Scientist: How does a small helical binder cover a patch where acidic and basic side chains sit among prolines, threonines and exposed backbone? That is the problem posed by this site on a bacterial DUF3088 domain-containing protein.

The target sequence is: MDKLFLLKPGFNDAAVDQEGRKYYCPSCAAIEGVLYYYPQLREKLEVIYIDFPRPRKGIIELLGEERQGCPVLVIDESRDAAIAADSVKEANGRKFINTATDIMNHLATNYNVGYPHP

The starting minibinder, 92 residues long, is: SKMQEIVSLIQQVIAIARQVPGMDQAFLRRSAARLERAGRRGEIFDAAQVLERLVDAFRANRRRRGNPRDAQSIRDAREVARLSLKAFNRMY

Colleague: It meets the site mainly through its third and fourth helices. All structures and outcomes here are computed predictions rather than measurements, and real binding may differ.

Scientist: The first trial is K2Y/E52Y. Binder K2, in helix 1, forms a salt bridge with target D13 and touches A15. Binder E52, in helix 3, rests against target T99 and hydrogen-bonds to T101. What happens?

Colleague: The pair is predicted to be strongly deleterious, leaving no reliable binding pose. Lost charges or bulky rings could be responsible, at either position.

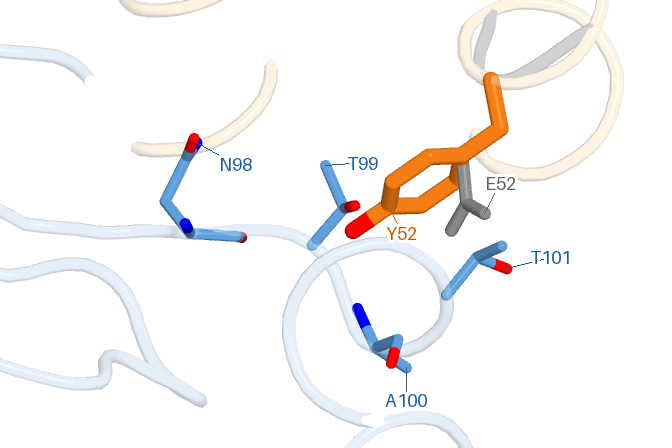
E52Y is overlaid on the earlier pose near target T99 and T101, with the old side chain gray, the new one orange and target residues blue. In every panel, a dashed line is a polar contact in that particular model; some don't hold up in repeat predictions, and the text doesn't count them.

Scientist: What about E52L/R63Y? It changes the same glutamate along with binder R63, a helix 3 residue that pairs with target D86.

Colleague: The predicted effect is strongly negative, and the binder cannot be placed with confidence. Leucine's side chain cannot hydrogen-bond and tyrosine has no positive charge, so two polar links probably disappear together.

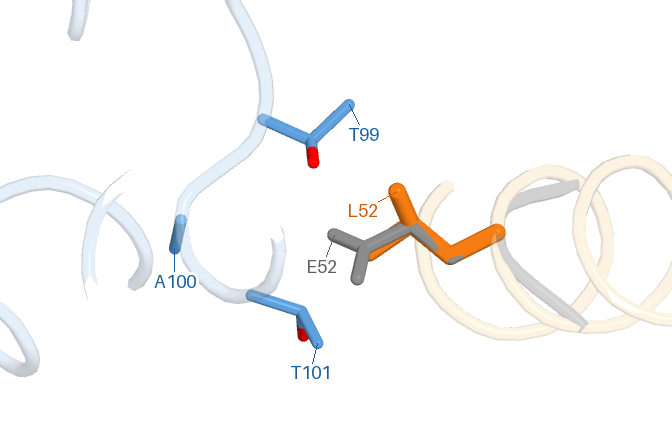
E52L is overlaid on the earlier pose beside target T99, A100 and T101.

Scientist: F45G/E52Q puts an amide in place of that glutamate and removes a helix 3 ring that lies against target P26. How does it fare?

Colleague: It is predicted to be damaging, with an uncertain pose. Glycine offers no packing surface and tends to loosen helices, while glutamine lacks the charge. Either might matter.

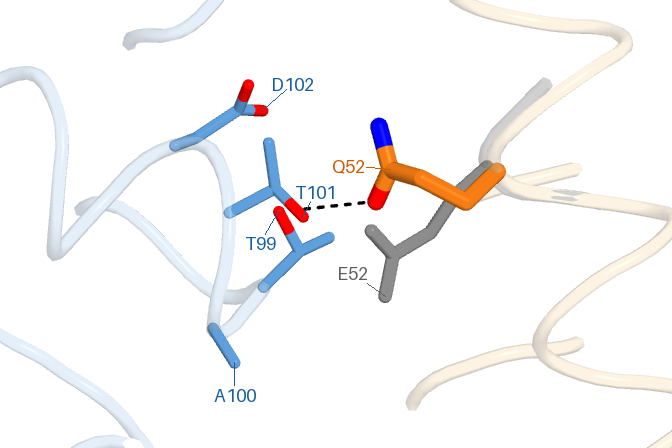
E52Q is shown with target T99, T101 and D102.

Scientist: And R59N? Binder R59, in helix 3, lies against target D86, hydrogen-bonds to its backbone and forms a salt bridge with D102, but it is also near the target's positive K89.

Colleague: This single substitution is predicted to be highly damaging, and no dependable pose emerges. Arginine's reach and charge seem to outweigh any repulsion, and asparagine is probably too short to span both aspartates.

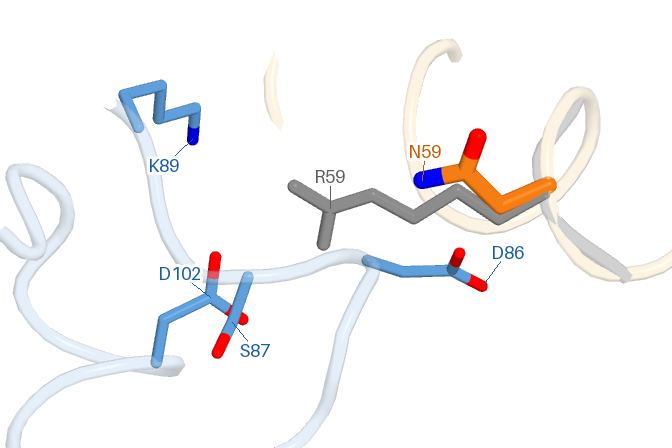
R59N is overlaid on the earlier pose near target D86, K89 and D102.

Scientist: Y92L changes the binder's terminal residue, which contacts target C25 and P26 and hydrogen-bonds through its backbone to target R56. What follows?

Colleague: The predicted effect is strongly negative, with no clear docking arrangement. Leucine has the same backbone groups, which suggests that the tyrosine side chain is what this surface needs.

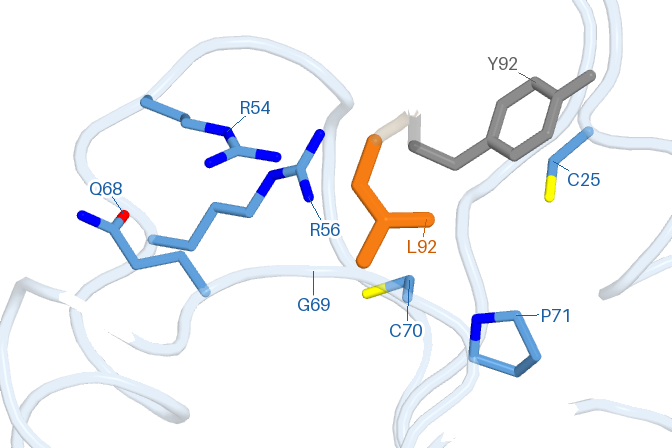
Y92L is overlaid on the earlier pose near target C25, R54 and R56.

Scientist: In helix 4, binder L85 nestles against target R67, K89 and F96. What does L85Q do?

Colleague: It is predicted to be strongly deleterious, and the pose becomes unreliable. Leucine probably suits the aromatic ring and the hydrocarbon stems of the two basic residues. Glutamine is less hydrophobic and brings no complementary charge in exchange.

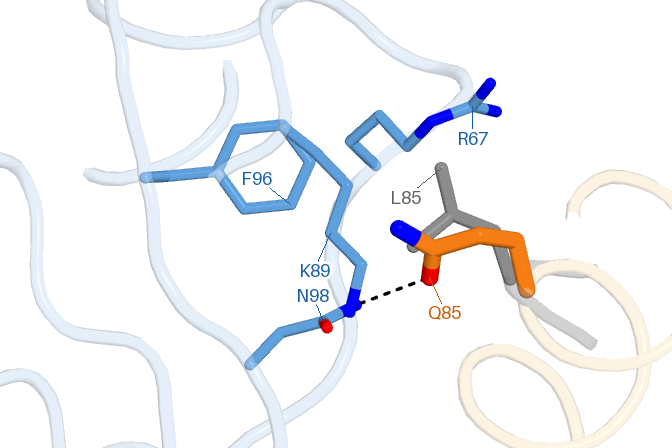
L85Q is shown among target R67, K89 and F96.

Scientist: R59G/R63K alters both binder arginines that contact target D86. What is the result?

Colleague: It is predicted to be highly damaging, without a trustworthy pose. Losing R59 may be explanation enough, given R59N, so we cannot tell whether lysine would serve at binder position 63.

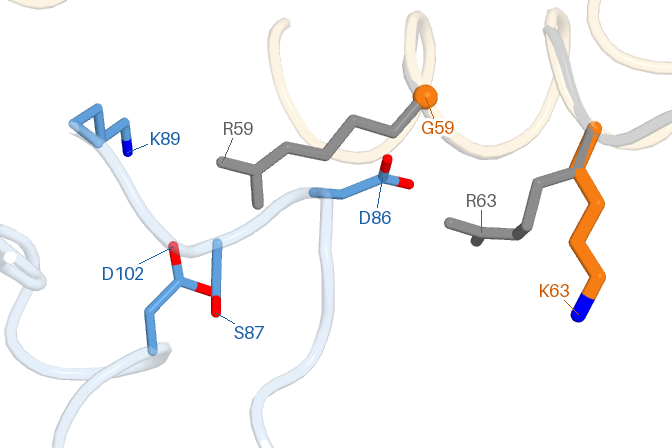
R59G/R63K is overlaid on the earlier pose near target D86 and D102.

Scientist: Binder F88, in helix 4, sits against target T99. How about F88W?

Colleague: The predicted effect is negative, and the binder's placement is uncertain. The larger indole may not fit where the phenyl ring does. The starting sequence remains the best design so far.

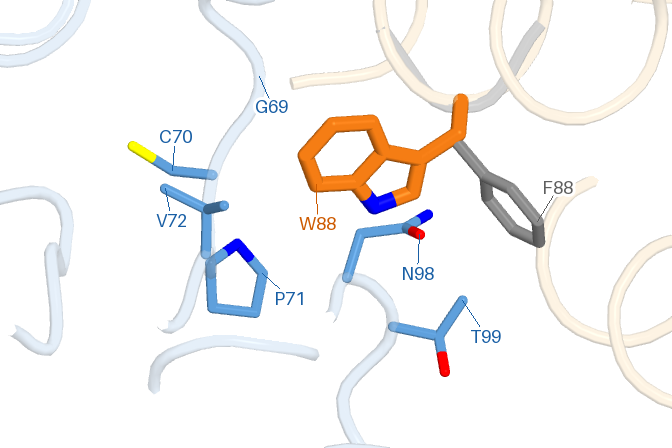
F88W is shown near target G69, C70, N98 and T99.

Scientist: D56Q changes a helix 3 residue that has no consistent contact with the target. What is expected?

Colleague: It is predicted to be beneficial and is carried forward. Binder Q56 hydrogen-bonds to target D102. A longer, neutral hydrogen-bond donor plausibly suits that carboxylate better than another negative charge does.

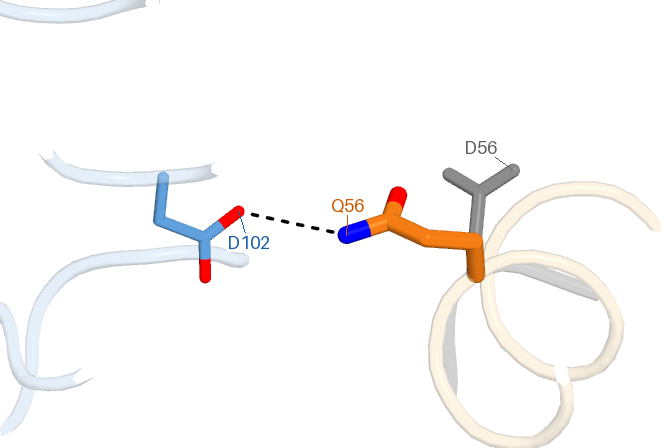
D56Q is shown with target D102.

Scientist: On that background comes E52S/N89L. Binder E52 hydrogen-bonds to target T101. Binder N89, in helix 4, bonds to the backbone of target E66, Q68 and G69, and through its own backbone to target R54. What happens?

Colleague: The pair is predicted to be strongly deleterious. The binder adopts a different pose, with S52 at target V47 and Y49, and L89 against target P39. Leucine cannot reproduce asparagine's side-chain bonds and serine has little reach, so both may help dislodge it.

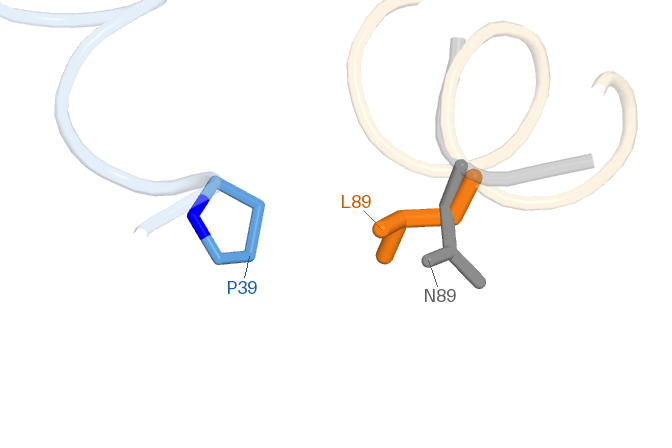
N89L is shown near target P39, with the old binder overlaid on the new pose.

Scientist: What about R63M alone, at the binder's salt bridge to target D86?

Colleague: It is predicted to be neutral and is not kept. M63 makes no lasting target contact, so this salt bridge appears dispensable, perhaps because binder R59 still engages the same aspartate.

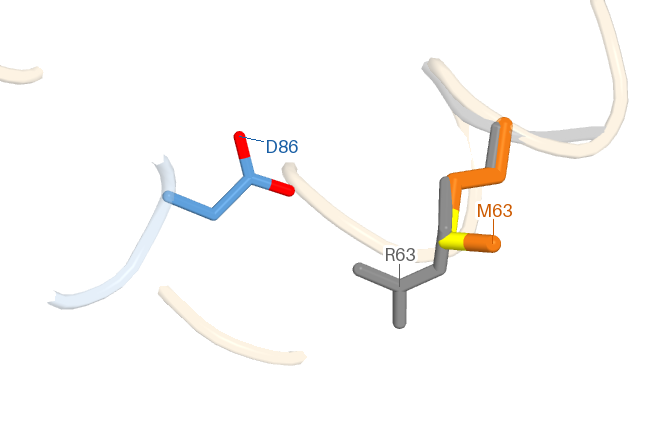
R63M is shown beside target D86.

Scientist: L85D/N89D puts two acids in helix 4, replacing the leucine against target R67, K89 and F96 and the asparagine that bonds to the target's loop backbone. How does that compare?

Colleague: It is predicted to be advantageous, giving the best design so far. Binder D85 forms salt bridges with target R67 and K89. Binder D89 forms one with target R54 and keeps the backbone bonds except that to E66. Charge complementarity with this basic patch is a likely reason, though neither substitution can be credited alone.

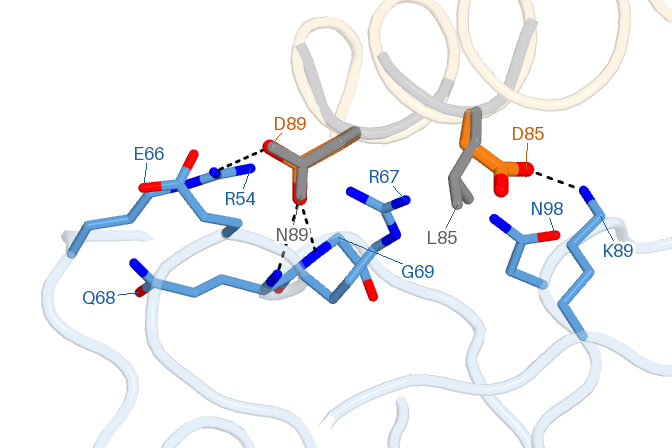
L85D/N89D is shown with target R54, R67, Q68, G69 and K89.

Scientist: With both aspartates in place, what does F88L do to the binder's contact with target T99?

Colleague: It is predicted to be deleterious. L88 only grazes target K89, N98 and T99, and binder Q56 loses its bond to target D102. Since tryptophan also fares worse, phenylalanine's size and shape seem to matter.

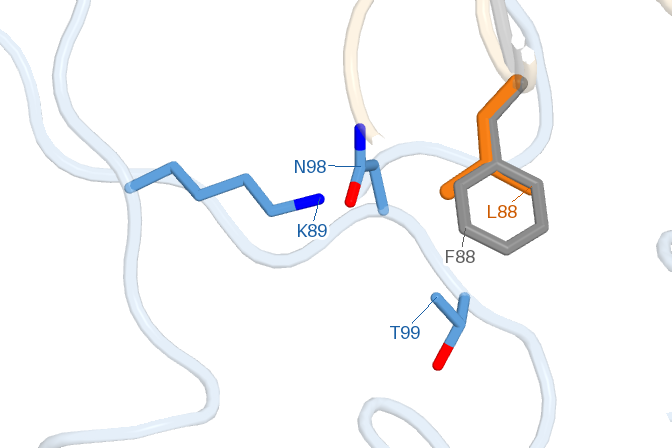
F88L is shown near target K89, N98 and T99.

Scientist: K2F/F88S changes that same ring, plus the binder lysine at target D13 and A15. What is the outcome?

Colleague: The predicted effect is strongly negative. F2 still touches target A15 but has no salt bridge, S88 makes no stable contact, and binder Q56 again loses its bond. A new contact between binder I44 and target V16 apparently cannot offset these losses.

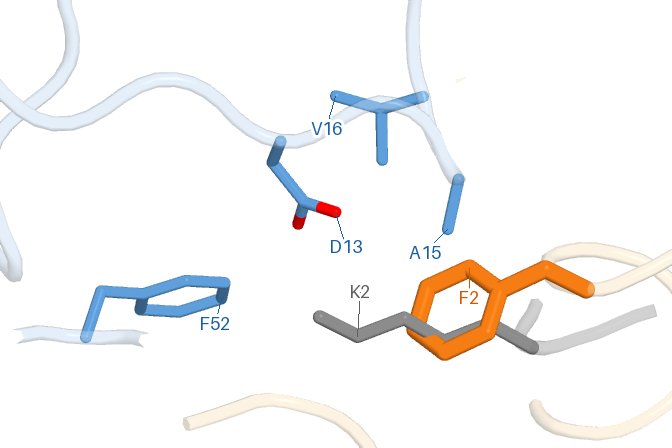
K2F is shown with target D13, A15 and V16.

Scientist: Binder A48, in helix 3, has no regular partner on the target. What about A48E?

Colleague: It is predicted to be tolerated, with no clear gain, so the best design so far stands. E48 reaches target S27 and hydrogen-bonds to it. That bond may only repay the cost of taking water away from a carboxylate.

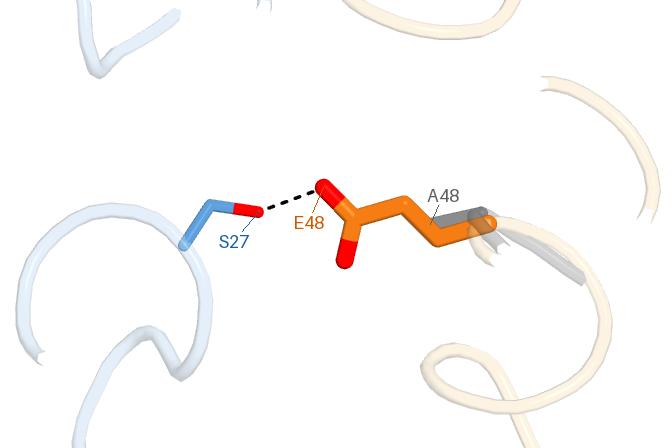
A48E is shown beside target S27.

Scientist: And E52T, which changes only the binder glutamate bonded to target T101?

Colleague: It is predicted to be damaging. T52 hardly reaches target T101, and the hydrogen bond is gone. Threonine is probably too short, and its branched side chain is also less suited to a helix.

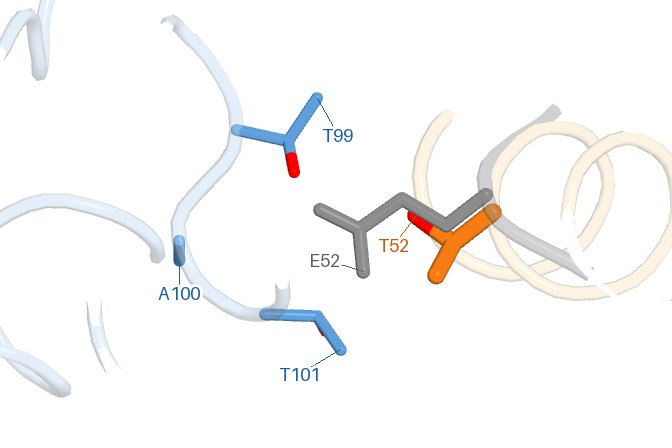
E52T is shown near target T99, A100 and T101.

Scientist: A48E/D85L replaces the binder's unengaged alanine again, along with the aspartate paired with target R67 and K89. How does the combination fare?

Colleague: It is predicted to be beneficial, and both substitutions are kept. E48 bonds to target S27, and L85 settles against target R67, K89 and F96. Binder D89 gains contact with target R67 but loses its salt bridge to R54 and its bond to the Q68 backbone. Because A48E alone is neutral, the gain probably comes from restored leucine packing, alone or together with E48.

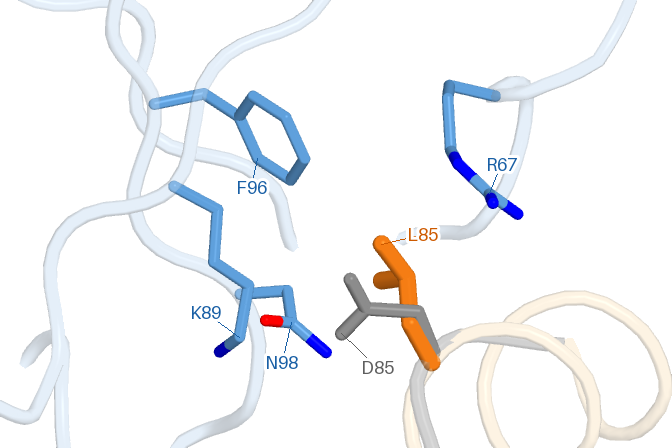
D85L is shown among target R67, K89 and F96.

Scientist: D46E lengthens an acid in helix 3 that makes no persistent target contact. What happens?

Colleague: The predicted effect is positive, and the substitution is carried forward. E46 has no steady partner either, although binder E52 gains hydrogen bonds to target T99 and the T101 backbone. Direct contacts at position 46 do not explain this; glutamate's greater helix preference might help indirectly.

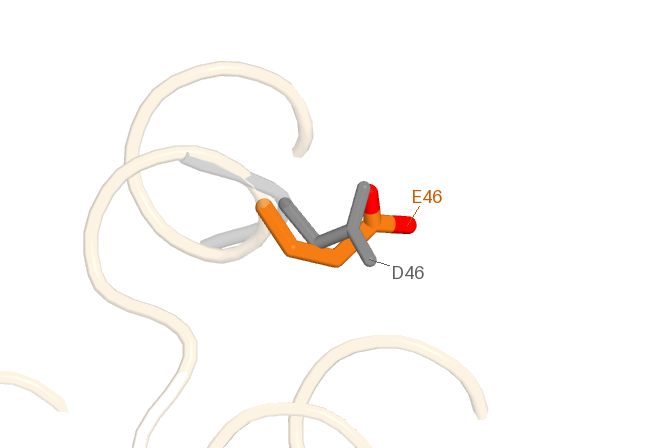
D46E is shown with no target residue close enough to draw.

Scientist: What of I44T/L85D? Binder I44, in helix 3, just brushes target D13 and V16, while L85 lies against target R67, K89 and F96.

Colleague: The pair is predicted to be deleterious and is not kept. T44 has no stable contact. D85 pairs with target R67 and K89 and bonds to N98, and binder D89 regains its links to target R54 and Q68. However, the contacts with target F96 and A15 disappear, as does binder E52's bond to target T99. Added salt bridges may not repay the lost packing, though I44T could share the blame.

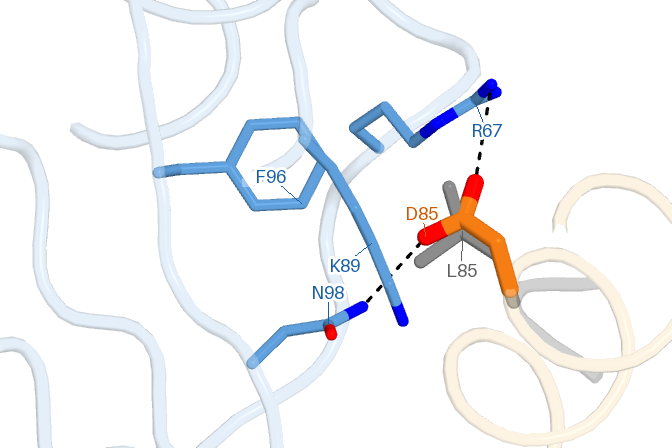
L85D is shown with target R67, K89, F96 and N98.

Scientist: Which design is best overall?

Colleague: The one carrying D46E/A48E/D56Q/N89D. It is predicted to be far better than the start, with a confidently modelled interface.

Its sequence is: SKMQEIVSLIQQVIAIARQVPGMDQAFLRRSAARLERAGRRGEIFEAEQVLERLVQAFRANRRRRGNPRDAQSIRDAREVARLSLKAFDRMY

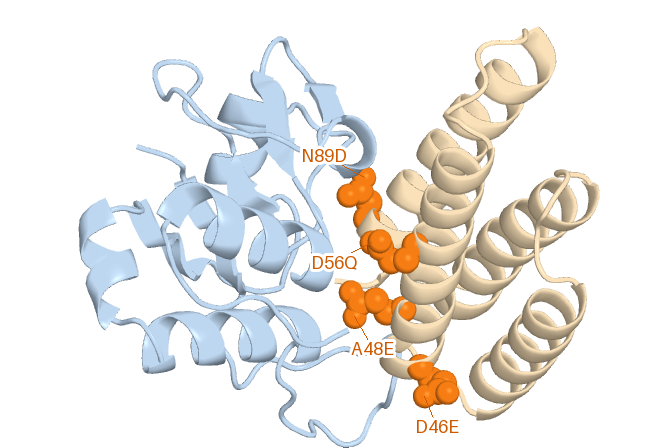
The final complex is shown with the target pale blue, the binder pale orange and side chains that differ from the start as orange spheres.

Scientist: So what does this target want from a binder?

Colleague: Along helix 3, the predictions favor long polar side chains: glutamate at 52 for target T99 and T101, glutamine at 56 for target D102, and arginine at 59 to span target D86 and D102. Glutamate is also favored at binder position 46, away from direct contact. Binder E48 and R63 make polar contacts that seem optional individually.

Toward the binder's end, they favor leucine at 85 against target R67, K89 and F96, phenylalanine at 88 against target T99, and tyrosine at 92 against target C25 and P26. Aspartate at 85 is workable alongside D89, but leucine appears preferable. Binder position 89 suits aspartate or asparagine, which can bond to the target's loop backbone. The best design also retains K2 at target D13 and F45 at target P26, though neither is tested alone.

The predictions argue against shortening binder residues 52 or 59, putting glutamine at 85, resizing the ring at 88 or replacing the tyrosine at 92 with leucine. They also caution that an extra hydrogen bond or salt bridge need not improve a design, especially when it displaces close packing.